Scientist: The surface this nanobody covers is a mostly helical patch on a DUF2294 family protein from a Solirubrobacterales bacterium.

The target sequence is: MRVQPDPESGFSPGSHDTRGHSSSPLLEISNATVRLYKAAFGRGPTHARARFAGPDTLVVLLQDTLTVSERRLVEVGEHERLRAHRLLLHQTVETEIRAIIEQTLGRSITSLICGLDPQRDIAVEVAVLAPATHAEPEVLTPQQAGPPQG

The starting nanobody is: EVQLQASGGGFVQPGGSLRLSCAASGYNISTAMMGWFRQAPGKEREFVSAIKGRDPSTTYYADSVKGRFTISRDNSKNTVYLQMNSLRAEDTATYYCAPVYGPLFFRNPELIGYWGQGTQVTVSS

Backbone model:
Amino acid sequence: MRVQPDPESGFSPGSHDTRGHSSSPLLEISNATVRLYKAAFGRGPTHARARFAGPDTLVVLLQDTLTVSERRLVEVGEHERLRAHRLLLHQTVETEIRAIIEQTLGRSITSLICGLDPQRDIAVEVAVLAPATHAEPEVLTPQQAGPPQG
Amino acid sequence: EVQLQASGGGFVQPGGSLRLSCAASGYNISTAMMGWFRQAPGKEREFVSAIKGRDPSTTYYADSVKGRFTISRDNSKNTVYLQMNSLRAEDTATYYCAPVYGPLFFRNPELIGYWGQGTQVTVSS
């Protein structure tokens, strides 16, 4: 499978600059989170997507995150215990998850919420971000006016 | 594209000094923790030093370089530096810079997704 040379490289914000790789802040967040999940839980998700939900909320959706043994626990009906254990283990890497999002966006997180649907094998990180500076208008229209700040 | 270009390596005698630079383009280092790593022939890549972006007074050093190396940054030049003093033969390695997301990354360099080209440091009498 040789489609692109390095889609998982850790890229920084500034996605409109000239590049040899596809990069954006959202792609960096999803790729770094996948690598962290592999280190923390033994297996990384095979699909990851980071998207804003309005100006101050970021959602990272992660699919196919469970190890073989964890899937067996779901198969025998122990999915609620698995969810609880996964959420406890998440706490051991919460600092790194926060740093991935905060450093890449240059914004502070006021609340980080994680969840897992073990039967569908979907995990989520929801970051509520501190509001933008006072120079950014409080416009919640479907399309933001072009930002006056550069 | 994001580019991290390490430079300033060279051949130096034991006890000498070198200053490495890591210039970033397409990437604003002012909010990122940046780290230096090195890889000697036949060895795993290992952590050398790191500096926080939001609090640049916060620095980290591997025990093997503490007191001899000093990391710093100049955000106006989008550049991180490693001042290496009192160099020893065991400091011979290729040195790399990379963004990191905390101390877990110091012990697990494989978590880092992008390594710029390194710069060779050779310390030999």

How do they meet?

Colleague: Every structure and outcome here is computed, and none is an experimental observation. Numbering runs sequentially along each chain, without an antibody scheme. In the binder's CDR3 loop, Y101 reaches target E28, A99, I100 and Q103, L104 and F105 rest against target E96, and L111 meets target R35. CDR1 and CDR2 add contacts around target Q103 and G106. Each round changes the best design so far, the template.

Scientist: The first change is F105V, at the ring lying against target E96. What happens?

Colleague: It ranks far lower, so the template stays. No reliable pose emerges. Valine is probably too short to cover the surface that the ring covers.

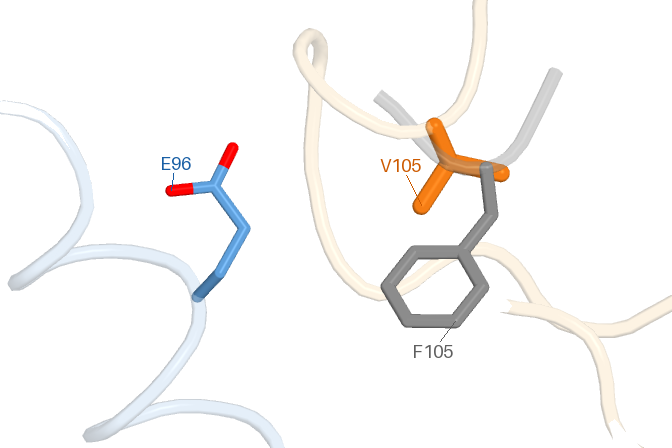
Binder change F105V is shown beside target E96, with the old side chain gray, the new one orange and target residues blue. Here and below, any dashes link polar atoms that lie close in one sampled model; the text goes by what most predictions agree on, which may be fewer bonds.

Scientist: And F105W, replacing the same ring beside target E96?

Colleague: Predicted affinity rises, and this becomes the template. The pose shifts, and tryptophan touches target I100 as well as E96. Its larger ring system plausibly buries more nonpolar surface.

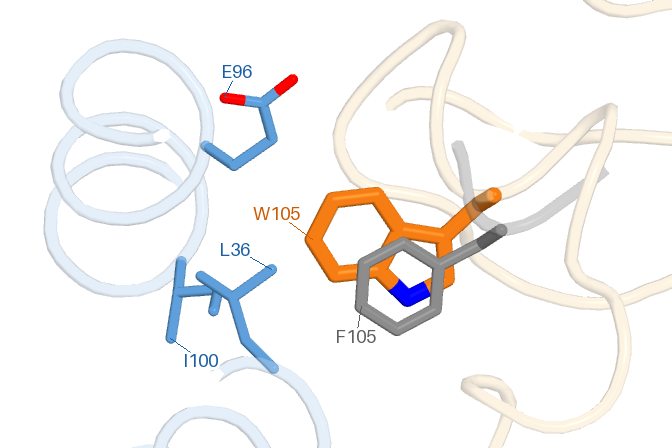
Binder change F105W is shown with target L36, E96 and I100.

Scientist: W105 now lies against target E96 and I100. What about W105R?

Colleague: Predicted affinity falls sharply, and tryptophan stays. The binder has no dependable placement. Arginine could in principle pair with E96, but this site seems to need a broad ring more than an opposite charge.

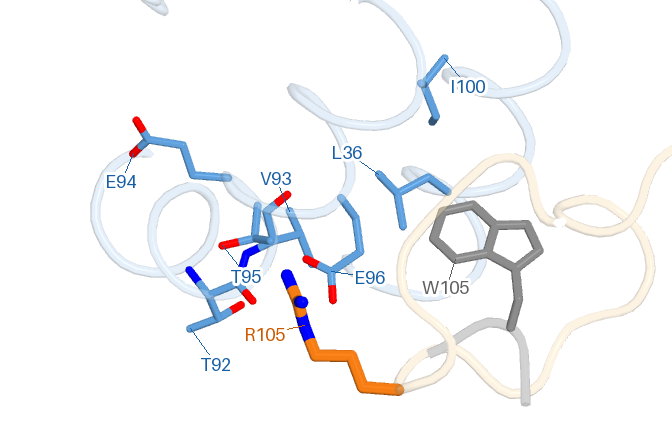
Binder change W105R is overlaid on the earlier pose, near target L36, E96 and I100.

Scientist: In CDR1, binder A32 and M33 only graze target Q103. How do A32R and M33I fare together?

Colleague: The pair ranks higher, and both are carried forward. In a shifted pose, R32 forms a salt bridge with target E28, while I33 rests on target Q103 and hydrogen-bonds to it through its backbone. Binder T31 and Y101 gain hydrogen bonds to Q103 as binder V100 loses one, and Y101 also reaches target A32. The charge pairing may help, but this round cannot separate the two changes.

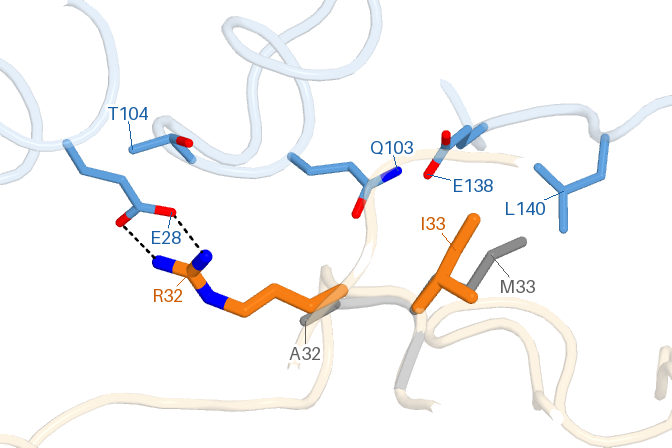
Binder changes A32R and M33I are shown with target E28, Q103 and T104.

Scientist: Binder R54 hydrogen-bonds to the backbone of target G106, and L104 touches target E96. What do R54E and L104I do?

Colleague: The design ranks lower, and neither is kept. The pose shifts, with I104 touching target L36 and E96, while E54 has no lasting contact. Glutamate cannot donate a hydrogen bond as arginine does, which may matter, though the isoleucine could also contribute.

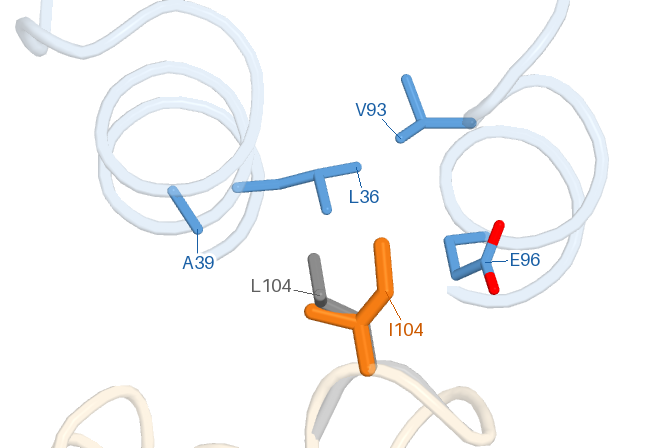
Binder change L104I is shown with target L36, A39, V93 and E96.

Scientist: Next come I33N and Y114F. The isoleucine contacts target Q103, and the CDR3 tyrosine leans on target H21.

Colleague: Predicted affinity is essentially unchanged, so the template stands. N33 keeps both contacts with Q103, while F114 loses H21. As the pose adjusts, binder Y27 hydrogen-bonds to target E28 and binder R32 touches Q103. Gains may offset losses, and a backbone bond need not depend on a particular side chain.

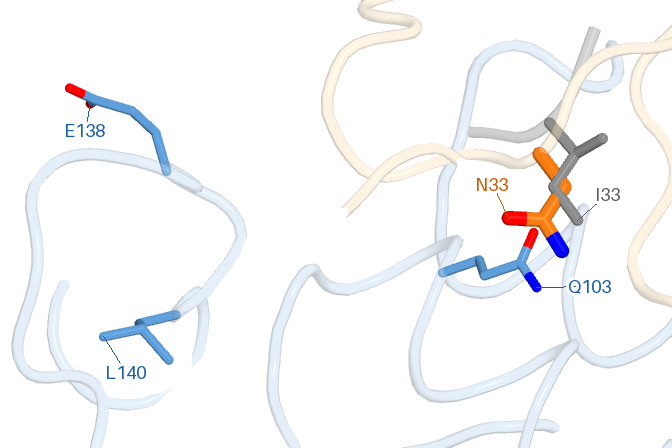
Binder change I33N is shown with target Q103, E138 and L140.

Scientist: What about F106Y with G113N in CDR3? F106 has no stable contact, and G113 just brushes target R35.

Colleague: Predicted affinity falls, and both are dropped. Y106 stays unengaged, while N113 settles against R35. The shifted binder gains a backbone hydrogen bond from L104 to target E96 but loses the one from Y101 to target Q103. That trade may be unfavorable, or the loop may need glycine's flexibility.

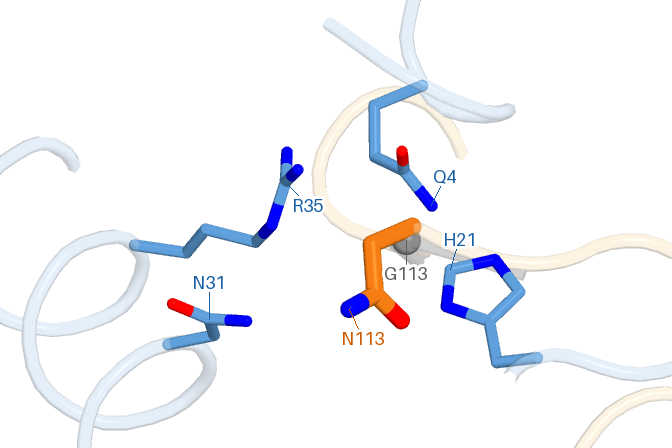
Binder change G113N is shown with target H21, N31 and R35.

Scientist: Suppose F106Y comes with R107E, where neither original binder residue steadily touches the target?

Colleague: That ranks far lower and is discarded. The binder adopts a different pose, still without lasting contacts at either position, so direct contacts don't explain it. Reversing a charge might disturb the loop or repel acidic target residues.

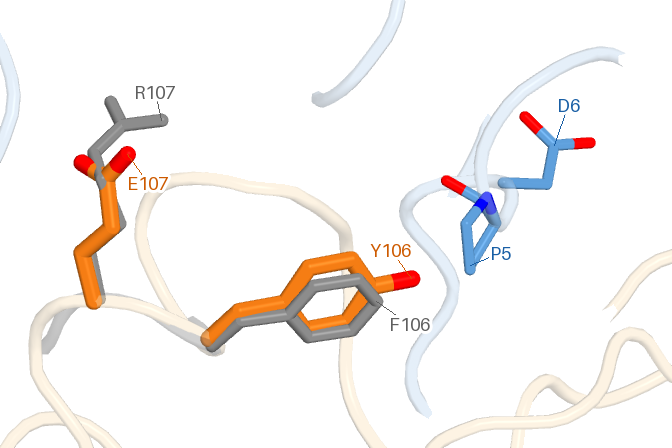
Binder changes F106Y and R107E are shown with target P5 and D6.

Scientist: How about I33H and K52H? I33 sits against target Q103, while K52 in CDR2 has no regular partner on the target.

Colleague: This ranks lower, leaving the template in place. H33 keeps the Q103 contacts and adds a hydrogen bond, and H52 remains unengaged. However, the pose moves and binder T31 loses its bond to the Q103 backbone. One new bond may come at another's expense, although the effect of K52H is unresolved.

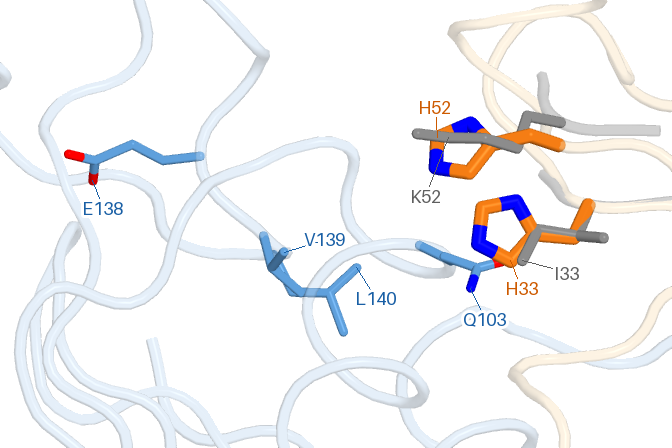
Binder changes I33H and K52H are shown with target Q103, E138 and L140.

Scientist: Now take R107E with L111S. R107 lacks a steady contact, and L111 lies against target R35.

Colleague: Predicted affinity falls steeply, and neither change survives. No trustworthy pose is found. Serine may be too small and polar to cover the hydrocarbon stem of R35. Yet both rounds containing R107E fare very poorly, so the charge reversal is also suspect.

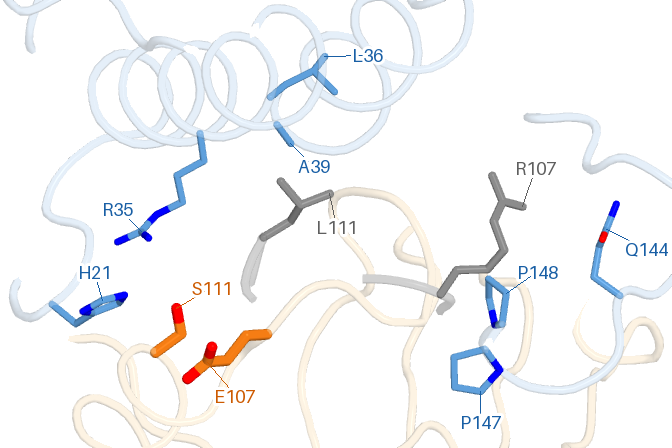
Binder changes R107E and L111S are overlaid on the earlier pose, near target R35, L36 and A39.

Scientist: G53S in CDR2 is paired with F106M in CDR3. Neither old residue holds a target contact. What follows?

Colleague: The design ranks higher, and both enter the template. The pose shifts, but neither new residue steadily touches the target, so the contacts leave the gain unexplained. An effect on loop shape from either change is possible.

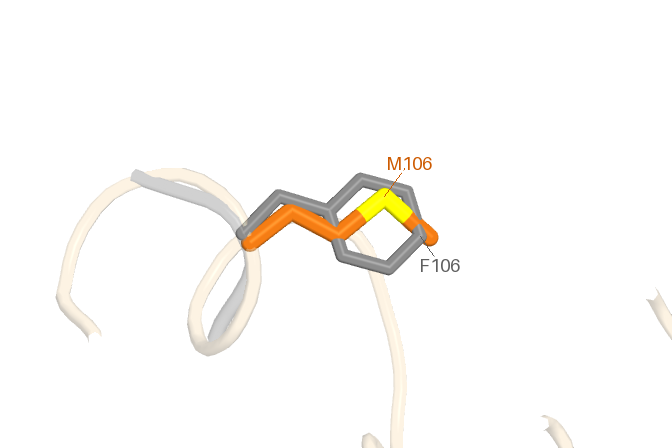
Binder change F106M is shown, with no target residue near enough to draw.

Scientist: Binder R32 pairs with target E28 and touches Q103, while W105 covers target E96 and I100. What of R32V with W105F?

Colleague: Predicted affinity falls, so arginine and tryptophan remain. In a different pose, V32 touches Q103 without the salt bridge, and F105 still meets E96 and I100. The lost charge pair and the smaller ring could both contribute.

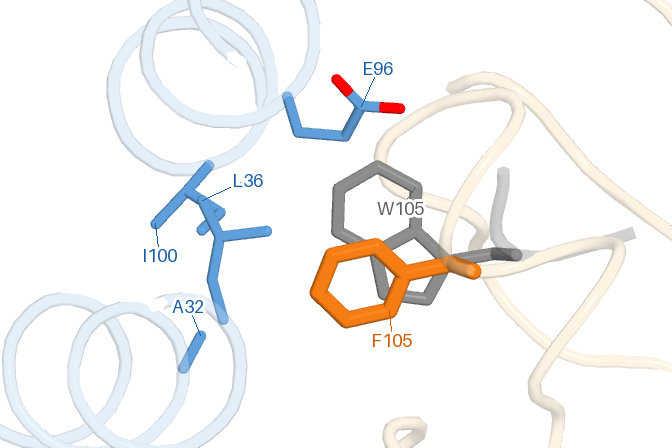
Binder change W105F is shown with target A32, L36, E96 and I100.

Scientist: And R32F alone, replacing that same partner of target E28 and Q103?

Colleague: It ranks lower and is set aside. F32 lies against target Q103 and T104. With the shift, binder Y101 gains a hydrogen bond to T104 but leaves target A32. The new contacts apparently cannot replace the salt bridge, which supports a positive charge here.

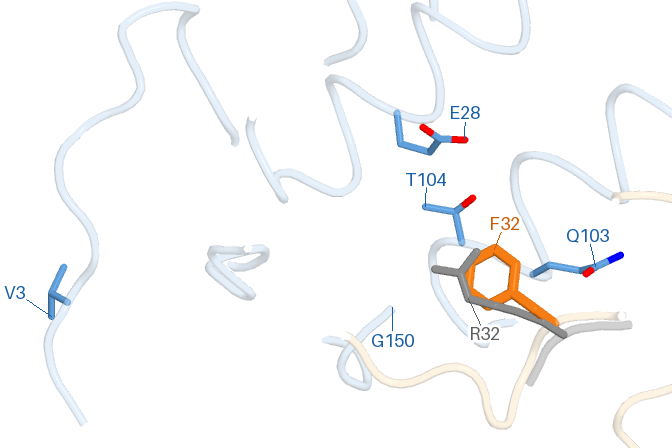
Binder change R32F is shown with target E28, Q103 and T104.

Scientist: Binder Y101 hydrogen-bonds to target E28, touches target A32, A99, I100 and Q103, and bonds to Q103 through its backbone. What does Y101L do?

Colleague: Predicted affinity falls, and the template keeps tyrosine. In a shifted pose, leucine retains the A99, I100 and Q103 contacts, including the backbone bond, but loses E28 and A32. Tyrosine's longer reach and hydroxyl probably let it span both parts of the patch.

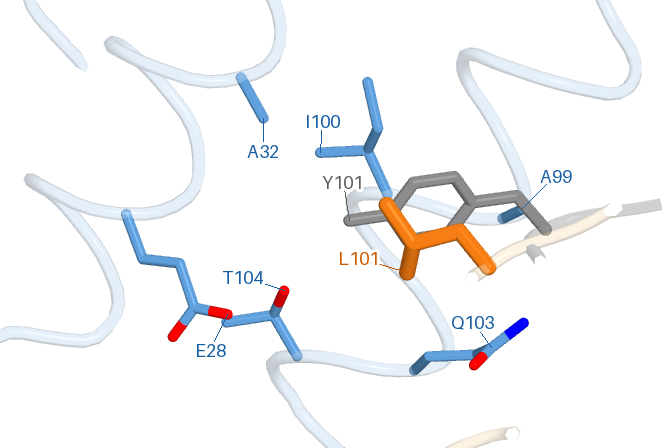
Binder change Y101L is shown with target E28, A32, A99, I100 and Q103.

Scientist: What about Y27E with W105D? Y27 in CDR1 skims target E28, and W105 rests on target E96 and I100.

Colleague: The variant ranks far lower and is not kept. Its placement is too uncertain to assign contacts. Aspartate likely removes the ring's packing while putting negative charge beside E96, and E27 may likewise repel E28.

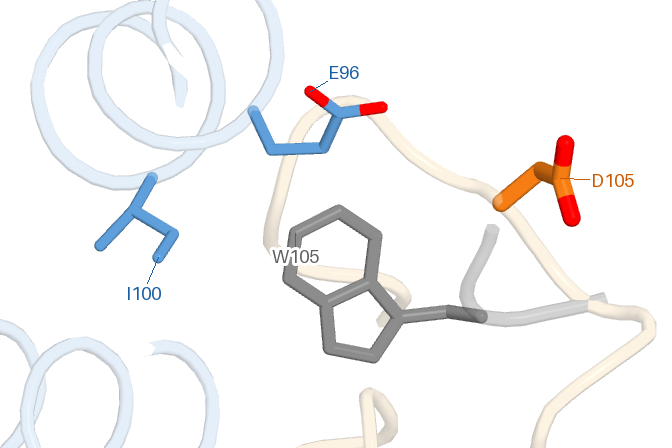
Binder change W105D is overlaid on the earlier pose, beside target E96 and I100.

Scientist: And Y27D with N28I in CDR1? Y27 has that faint contact with target E28, while binder N28 has no persistent one.

Colleague: It ranks lower, so the template holds. Neither new residue engages the target steadily. The pose shifts so that binder V2, Q3 and L4 meet target S22, H21 and G20, respectively, while binder T31 loses target Q103 and G106. The new peripheral contacts seem not to compensate for loosening CDR1.

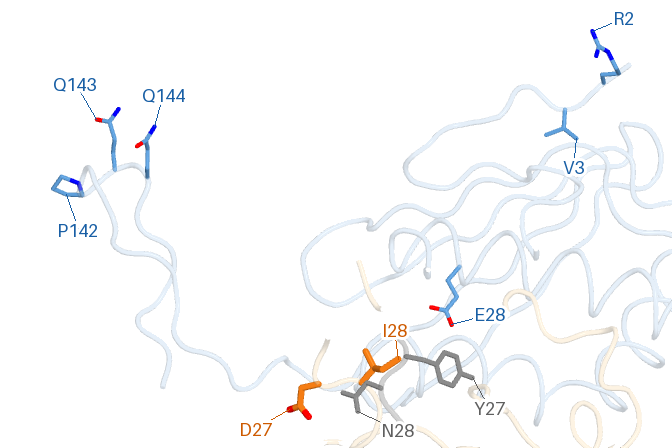
Binder changes Y27D and N28I are shown with target R2, V3 and E28.

Scientist: Which design comes out best overall?

Colleague: The one carrying A32R, M33I, G53S, F105W and F106M. It ranks far higher than the start, and its interface is predicted with confidence.

Its sequence is: EVQLQASGGGFVQPGGSLRLSCAASGYNISTRIMGWFRQAPGKEREFVSAIKSRDPSTTYYADSVKGRFTISRDNSKNTVYLQMNSLRAEDTATYYCAPVYGPLWMRNPELIGYWGQGTQVTVSS

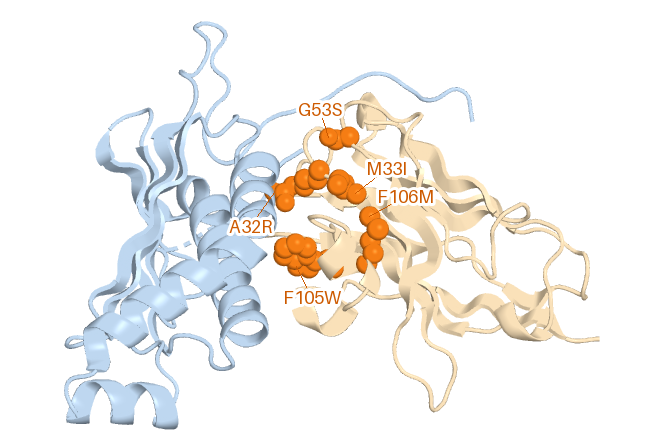
The whole final complex is shown with the target pale blue, the binder pale orange and side chains that differ from the start as orange spheres.

Scientist: So what does this target want from a binder?

Colleague: The predictions favor a large aromatic at binder position 105, with tryptophan the best tried, against target E96 and I100. They favor tyrosine at 101, spanning from target E28 to the stretch around I100, and arginine at 32 to pair with E28. Binder T31 and the backbones at 33 and 101 hold target Q103, with some apparent latitude in the side chain at 33. Leucines at 104 and 111 cover target E96 and R35, though neither is changed alone. S53 and M106 are favored as a pair, for unclear reasons.

The predictions argue against small or charged residues at 105, against giving up the salt bridge at 32, and against shortening 101. Designs with acidic residues at binder 27, 54 or 107 also rank lower, although each carries a second change. Added contacts alone are a poor guide, since several variants gain one, lose an established one, and fall in predicted affinity.